# A nanobody against a bacterial calcineurin-like phosphoesterase

The site on this bacterial calcineurin-like phosphoesterase domain-containing protein poses a mixed chemical problem. Much of it is loop, where leucine and phenylalanine side chains lie among backbone amides and charged groups. A binder has to cover the greasy surface without burying polar atoms that lack partners.

Target sequence: MLNMTFPLPVHLQKSKFLLMQLPVYFISDIHLMLNYDEQEKNRQEKLFQFMDSVAQSGGTLFIIGDLYDFYFEYKHVIPKVYFPLYQKLYSLKNTGVEIHFITGNHDHWTMDFMNQTLSTKVYFDDVSLEIHGKRFYMTHGDGILSWDRGYRLLKAVIRNKLFIWLYRWIHPTIGYGIANAISKRGRHYEHSREYNEKVLKELRIFTETIAADGHDYVLTGHYHQACIENVNGGKLVVLGDWLQYFSYAVFDGNDIELKFWEENA

Starting nanobody (VHH): QLQLVESGGGLVQAGGSLRLSCTASGSATSMGWFRQGPGKEREFVAVINPANGHTYYVDSVKGRFTISRDNAKNTLYLQMNSLKSEDTAVYYCAALALGGDDYETYWGKGTRVTVSS

Structure prediction before any mutation:
Amino acid sequence: MLNMTFPLPVHLQKSKFLLMQLPVYFISDIHLMLNYDEQEKNRQEKLFQFMDSVAQSGGTLFIIGDLYDFYFEYKHVIPKVYFPLYQKLYSLKNTGVEIHFITGNHDHWTMDFMNQTLSTKVYFDDVSLEIHGKRFYMTHGDGILSWDRGYRLLKAVIRNKLFIWLYRWIHPTIGYGIANAISKRGRHYEHSREYNEKVLKELRIFTETIAADGHDYVLTGHYHQACIENVNGGKLVVLGDWLQYFSYAVFDGNDIELKFWEENA
Amino acid sequence: QLQLVESGGGLVQAGGSLRLSCTASGSATSMGWFRQGPGKEREFVAVINPANGHTYYVDSVKGRFTISRDNAKNTLYLQMNSLKSEDTAVYYCAALALGGDDYETYWGKGTRVTVSS
């Protein structure tokens, strides 16, 4: 009898030690929209104000997935709608802030532009790093839920190099049109309190597993919830989004805090 | 490869002061001090951002230790005041620099600090 199992990514090896510039900021799930209207412009301006504060403090910025509602890069073509963000990231990088981007389920299909022009490094899978003596496990979080096996299969398909290559042959206007329609439908769906509690329960279990391997912090996005909790053996940080929460985490070398940009500082 | 050479360690009475130095062979984007006490893991002590000069410290040394950098001499300093016996450790200089295609953390050999009671 053939058993097909798709385990979680499991090379939970010893973390690479990095002496990163402090503070280390973490954001996720910004979902820059393909339709740039006045509401979207105002939302991006809040993000840019946060990025200005990062430039003033200096340090490092991690973006843990879904910076874009949809980002699919071609050899000679990038989506023009995100130009205000390109300008901002380029400016931020030039101030000396290190920018680390972990791809999510909406923006996995990057090429050289993000890695060479807009950021210091792009990661295409979960990241385990030791930052100033604390071990961080960073995941976008898509595919963690035990009941979502169909999504894990879909994730494997859409990240397959042959699928990506074939999708590039679709005319960009059509490909982005399809992605925009899908993103609009998914973005407006709200989950019940009961569903959100089930998600948090699964995230706590995941965090216990990762902490047992010696990690101090587990950071995740994707689920659009903003919280920070001590979990047996470690700390779970769910980063929220830049749609509802405008939340970020910050690590100062001692501990990590979750903060909200729109609240009075 | 980036090389880091520490100096300034020694034996000092509790309440005393020491100044550690670390000379780097090249440029780094971040530099800092770590320490490893007897039977303990290496722990963060202090780091300085070379571009803006902002400093960060572990809570146990705030107000007692001061990190600074002389970019002209490519030298990192740690002024340690009001030393306590718990500060006894081997102190390591660390730096982040580009090593090939990726950033790597480079370490010095360490300098021993012993604080007698």

All structures and changes in binding described here are computed, not measured. Numbering is sequential along each chain and follows no antibody scheme. Each mutant is built on the current lead, initially the starting nanobody.

## 1. Asn49 to Ile

Binder Asn49, in CDR2, hydrogen-bonds to target Gln21. For Ile, the predicted binding verdict is strongly unfavorable. No reliable pose emerges, perhaps because a hydrocarbon cannot replace the amide's hydrogen bond.

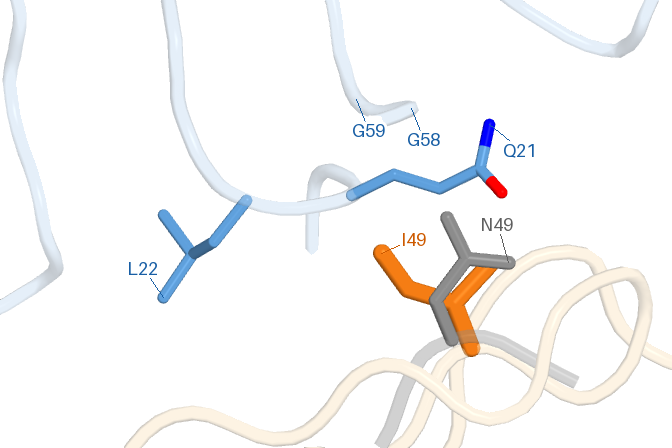
Asn49 to Ile laid onto the lead's pose, with the old side chain gray, the new one orange, and target Gln21, Leu22, Gly58 and Gly59 blue. Here and below, any dashes link polar atoms that lie close in one sampled model; only those that persist from model to model count as bonds in the text.

## 2. Tyr56 to Val

Binder Tyr56, at the end of CDR2, rests against target Leu22 and Pro23. The Val mutant is a much weaker predicted hit than the current lead. Its placement is uncertain; valine probably offers too little, having neither the ring's reach nor a polar group.

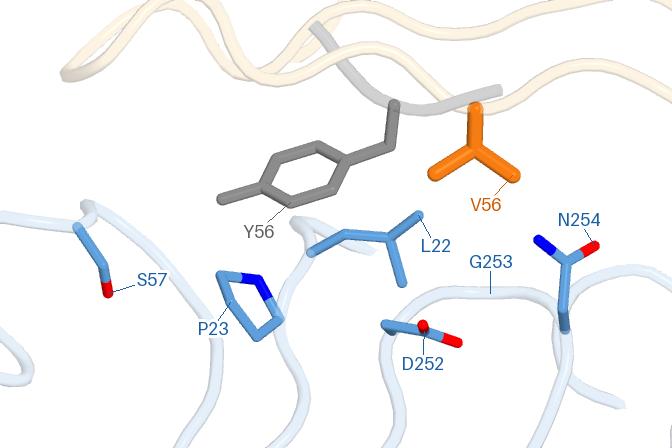
Tyr56 to Val beside target Leu22 and Pro23.

## 3. Thr29 to Ile

In CDR1, Thr29 hydrogen-bonds to target Glu98. Ile is predicted to benefit binding, and this mutant becomes the current lead. Ile29 lies against target Gln21, while binder Tyr103 now bonds to Glu98 and touches target His100. The gain may come from added packing while the glutamate simply changes partners.

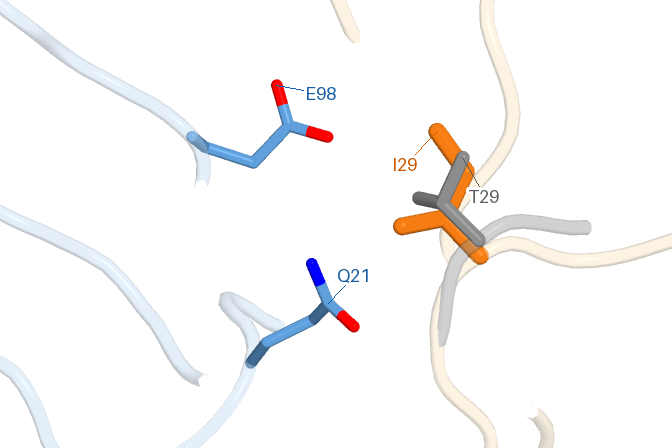
Thr29 to Ile with target Gln21 and Glu98.

## 4. Asn49 to Asp

Binder Asn49 now both touches and hydrogen-bonds to target Gln21. Much weaker binding is computed for Asp, with no dependable pose. Since the shape is conserved, the likely cause is the new charge or the missing hydrogen-bond donor.

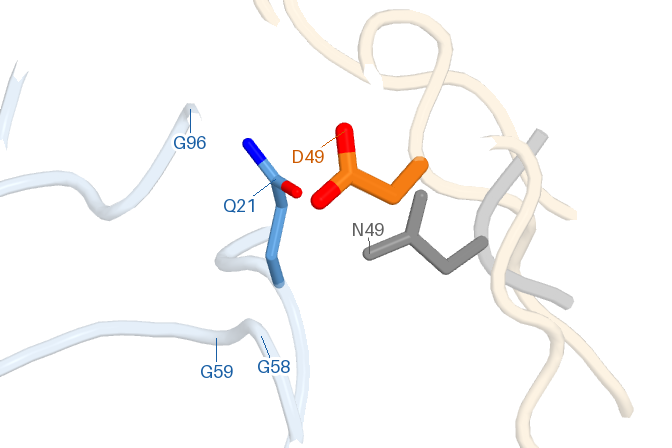
Asn49 to Asp near target Gln21, Gly58, Gly59 and Gly96.

## 5. Ser30 to Tyr, Asn49 to Leu, Thr105 to Arg

Binder Ser30 touches target Leu19 and Gln21, and Asn49 bonds to that glutamine. In CDR3, Thr105 hydrogen-bonds to the target backbone at Phe17 and Leu19. The combination is modelled as sharply affinity-lowering and cannot be placed with confidence. Crowding and lost hydrogen bonds are both plausible.

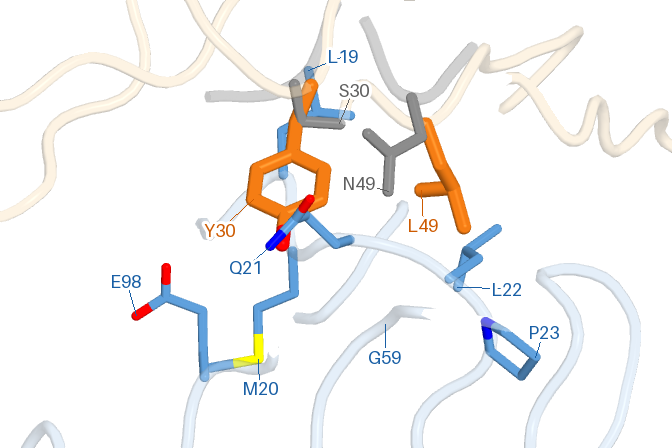
Ser30 to Tyr and Asn49 to Leu, overlaid on the lead's pose near target Leu19 and Gln21.

## 6. Asn52 to Leu

Asn52, in CDR2, bonds to the backbone of target Ser57. The Leu substitution is about neutral for predicted affinity and is not kept. Leucine only grazes target Ala55, Ser57 and Gly58, suggesting that the original bond contributes little.

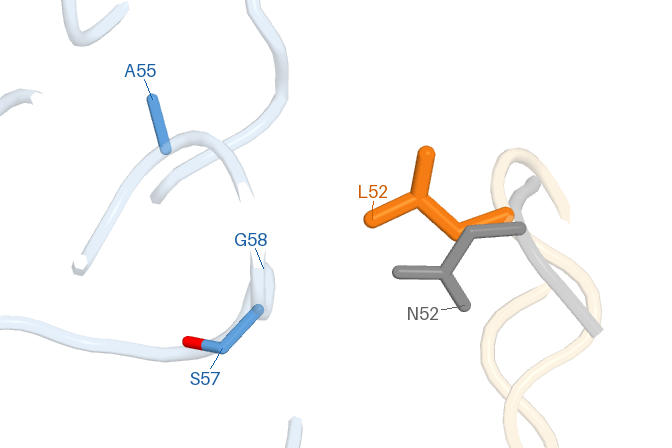
Asn52 to Leu beside target Ala55, Ser57 and Gly58.

## 7. His54 to Gly, Tyr56 to Val, Thr105 to Leu

His54, in CDR2, bonds to target Ser57's backbone, Tyr56 covers target Leu22 and Pro23, and Thr105 holds the target backbone at Phe17 and Leu19. The predicted verdict on these mutations is unfavorable. In a shifted pose, Gly54 has no lasting contact, Val56 meets target His132, and Leu105 meets target Ser15, Lys16 and Leu19. The new packing apparently fails to repay what is lost.

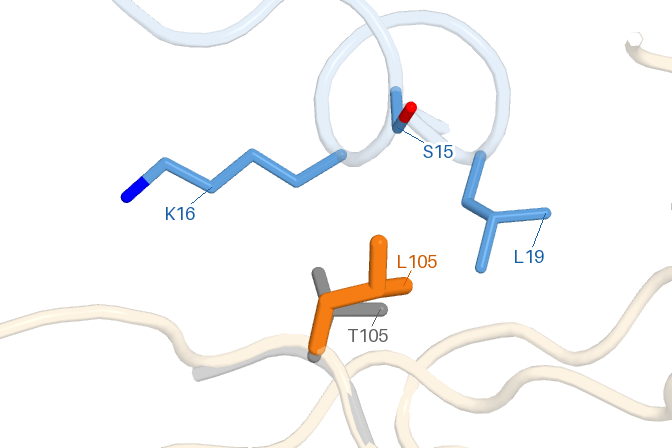
Thr105 to Leu near target Ser15, Lys16 and Leu19, with the old binder laid onto the new pose.

## 8. Ile29 to Ser, Asp102 to Gln

Binder Ile29 touches target Gln21, and Asp102, in CDR3, forms salt bridges with target Lys16 and Lys121. This mutant is a weaker predicted hit than the current lead. Neither new residue keeps a stable contact, and binder Tyr103 loses its bond to target Glu98. Either mutation could be responsible.

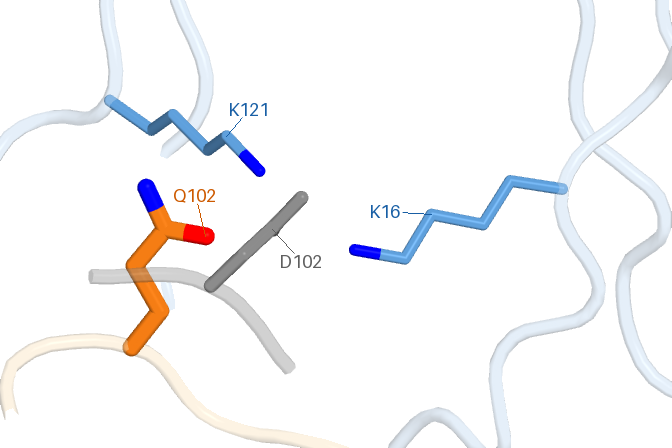
Asp102 to Gln with target Lys16 and Lys121.

## 9. Asp102 to Met

Here binder Asp102, the partner of those two lysines, changes alone. Met is predicted to be highly detrimental to binding. No convincing pose remains, probably because a neutral thioether cannot balance the lysines' charge.

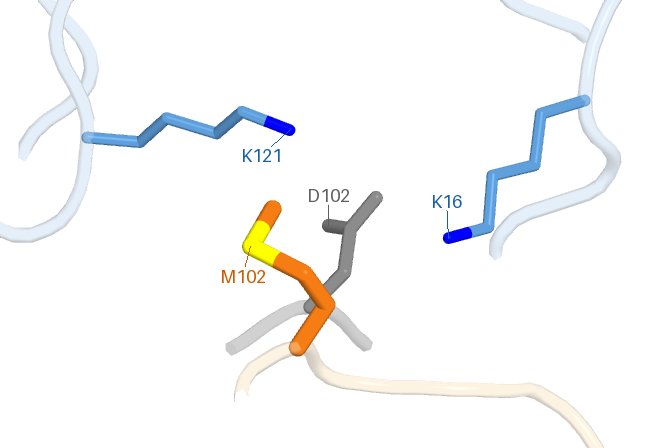
Asp102 to Met overlaid on the lead's pose, near target Lys16 and Lys121.

## 10. Ser30 to Asp, Asp102 to Leu, Tyr103 to Phe

Binder Ser30 contacts target Leu19 and Gln21, Asp102 pairs with the lysines, and Tyr103 bonds to target Glu98 while touching Leu18 and His100. Computed binding is far weaker, and the pose is unresolved. Losing both a carboxylate and a hydroxyl from CDR3 is a likely cost, as is placing charge beside Leu19.

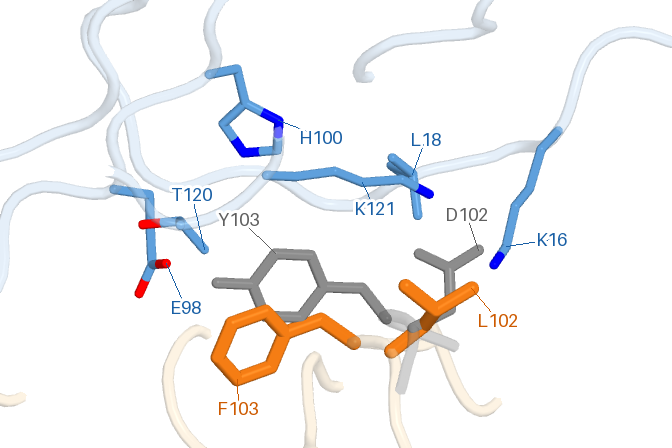
Tyr103 to Phe and Asp102 to Leu on the lead's pose, near target Lys16, Glu98, His100 and Lys121.

## 11. Tyr56 to Leu, Leu96 to Phe

Binder Tyr56 covers target Leu22 and Pro23, while Leu96, in CDR3, sits against target Leu18 and Leu19. The pair is modelled as strongly affinity-lowering, with no trustworthy pose. Both replacements are hydrophobic, so greasiness alone seems insufficient.

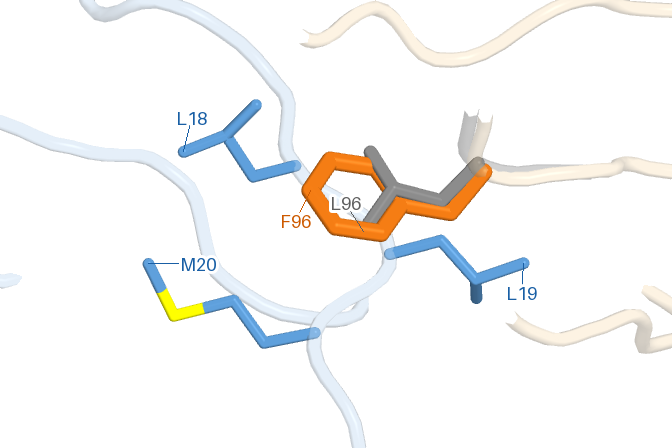
Leu96 to Phe overlaid on the lead's pose, beside target Leu18, Leu19 and Met20.

## 12. Pro50 to Val, Tyr56 to Asn

Pro50, in CDR2, has no persistent target contact, whereas Tyr56 lies on target Leu22 and Pro23. The substitutions enhance predicted affinity, and both enter the current lead. Asn56 still touches Leu22 and adds a bond to its backbone, while binder Ser30 and the Ile48 backbone gain bonds to target Gln21. These may explain the gain, although Val50, also out of contact, could help by reshaping the loop.

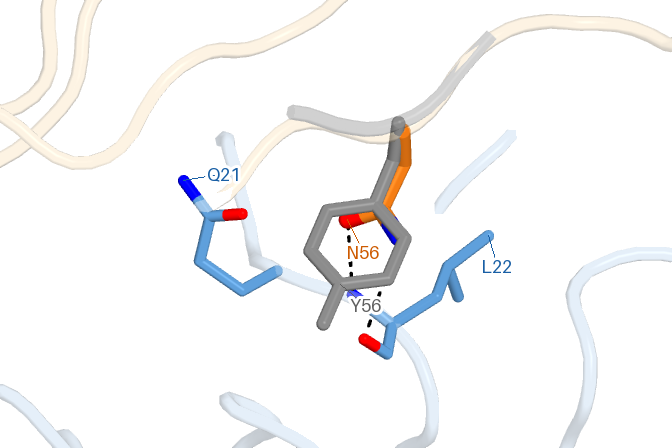
Tyr56 to Asn with target Gln21 and Leu22, the old binder laid onto the new pose.

## 13. Asp102 to Phe, Tyr103 to Gly, Glu104 to Asp

In CDR3, Asp102 pairs with both target lysines, Tyr103 bonds to target Glu98, and Glu104 pairs with target Lys16. The predicted verdict is strongly unfavorable, and no pose is reliable. Removing a charge and a ring while shortening the other acid probably dismantles this polar cluster.

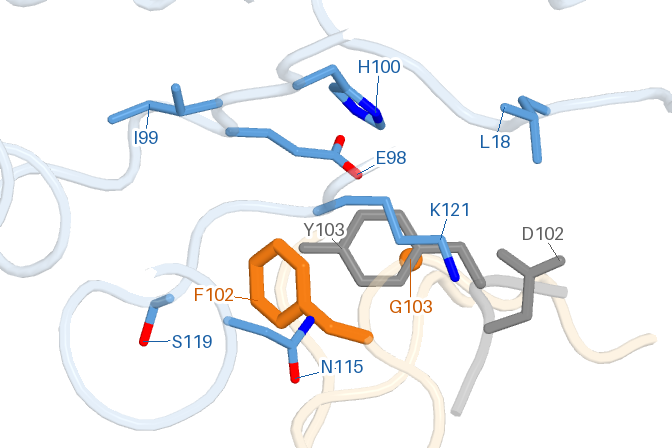
Tyr103 to Gly and Asp102 to Phe near target Leu18, Glu98, His100 and Lys121.

## 14. Gly32 to Ala

Gly32, on the strand leaving CDR1, only brushes target Leu19. The Ala mutant is a far weaker predicted hit than the current lead. Its methyl presses on Leu19, but binder Val47 loses that leucine, and Ser30 and Ile48 lose their bonds to target Gln21. Glycine seems to leave room that Leu19 needs.

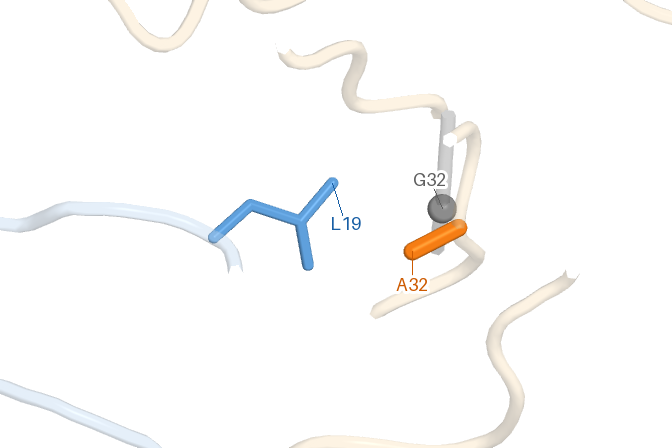
Gly32 to Ala beside target Leu19.

## 15. Ser30 to Thr

Ser30, in CDR1, touches target Leu19 and bonds to Gln21. Thr is predicted to benefit binding and joins the current lead. It keeps the Leu19 contact but not the bond; binder Asn56 and the His54 backbone now bond to Gln21. The benefit may be indirect, since threonine's own contacts do not explain it.

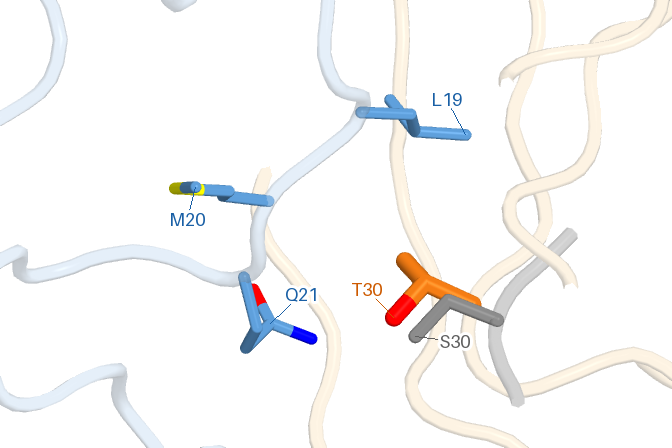
Ser30 to Thr with target Leu19, Met20 and Gln21.

## 16. Ile29 to Ser, Leu96 to Tyr, Thr105 to Asp

Binder Ile29 now touches target Glu98, Leu96 meets target Leu18 and Leu19, and Thr105 bonds to the target backbone. Much weaker binding is computed, without a credible pose. A bulky ring at 96 or a charge beside target Phe17 could be costly, but the effects cannot be separated.

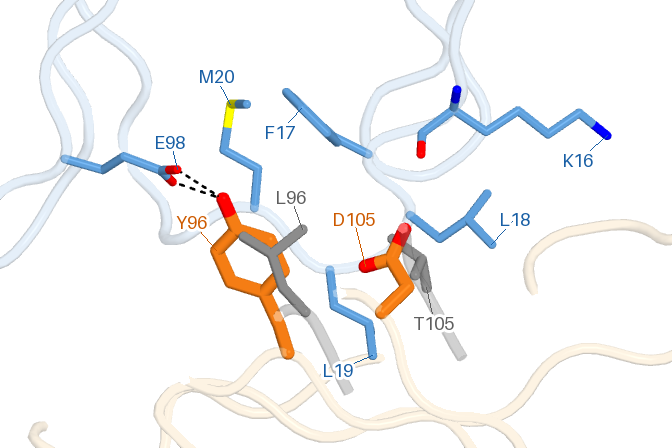
Leu96 to Tyr and Thr105 to Asp near target Phe17, Leu18, Leu19 and Glu98.

## 17. Met31 to Leu, Asn56 to Tyr, Gly99 to Val

Met31, in CDR1, skims target Leu19, Asn56 bonds to target Gln21 and Leu22, and Gly99, in CDR3, makes no stable contact. Together the mutations are modelled as affinity-enhancing and are kept. The pose shifts: Tyr56 covers target Leu22 and Pro23 while retaining the Leu22 backbone bond, and binder Thr30 bonds to Leu19's backbone. Leu31 and Val99 add no contacts. Tyrosine may now combine packing with hydrogen bonding, though its contribution is not isolated.

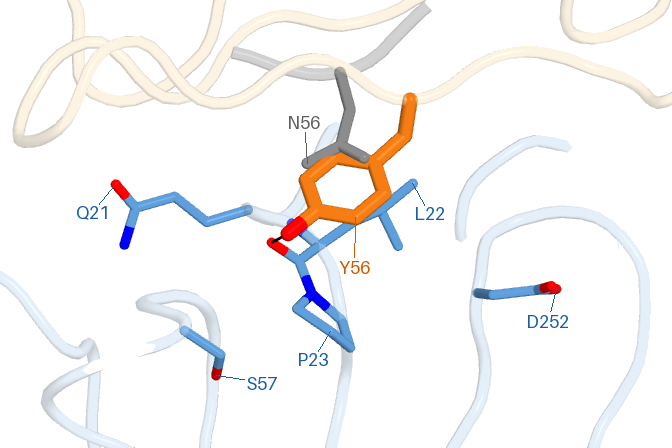
Asn56 to Tyr with target Gln21, Leu22 and Pro23.

## What this target wants from a binder

The best design carries Ile29, Thr30, Leu31, Val50 and Val99, and its predicted binding is far better than that of the starting nanobody.

Final sequence: QLQLVESGGGLVQAGGSLRLSCTASGSAITLGWFRQGPGKEREFVAVINVANGHTYYVDSVKGRFTISRDNAKNTLYLQMNSLKSEDTAVYYCAALALVGDDYETYWGKGTRVTVSS

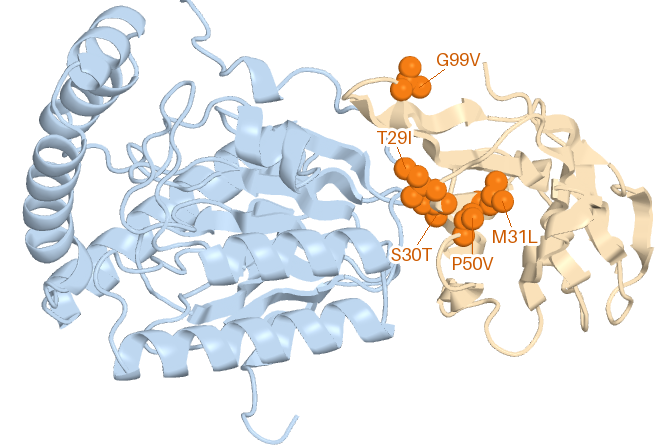
The final complex, with the target pale blue, the binder pale orange, and side chains that differ from the start as orange spheres.

The predictions favor a hydrophobic surface over target Phe17, Leu18, Leu19 and Leu22, supplied by binder Leu96 and the unvaried Phe34, Phe44, Val47 and Trp107. Around it, they favor isoleucine at 29, threonine at 30 and a neutral amide at 49. Position 56 does best with a side chain that can both pack and hydrogen-bond, while 52 tolerates leucine.

In CDR3, the predictions favor an acid at 102 facing the target's lysines. They also support keeping Tyr103, Glu104 and Thr105, although these, like Leu96, are only changed in combination. They most clearly disfavor added bulk at Gly32, an aliphatic or acidic residue at 49, valine at 56, and loss of the charge at 102.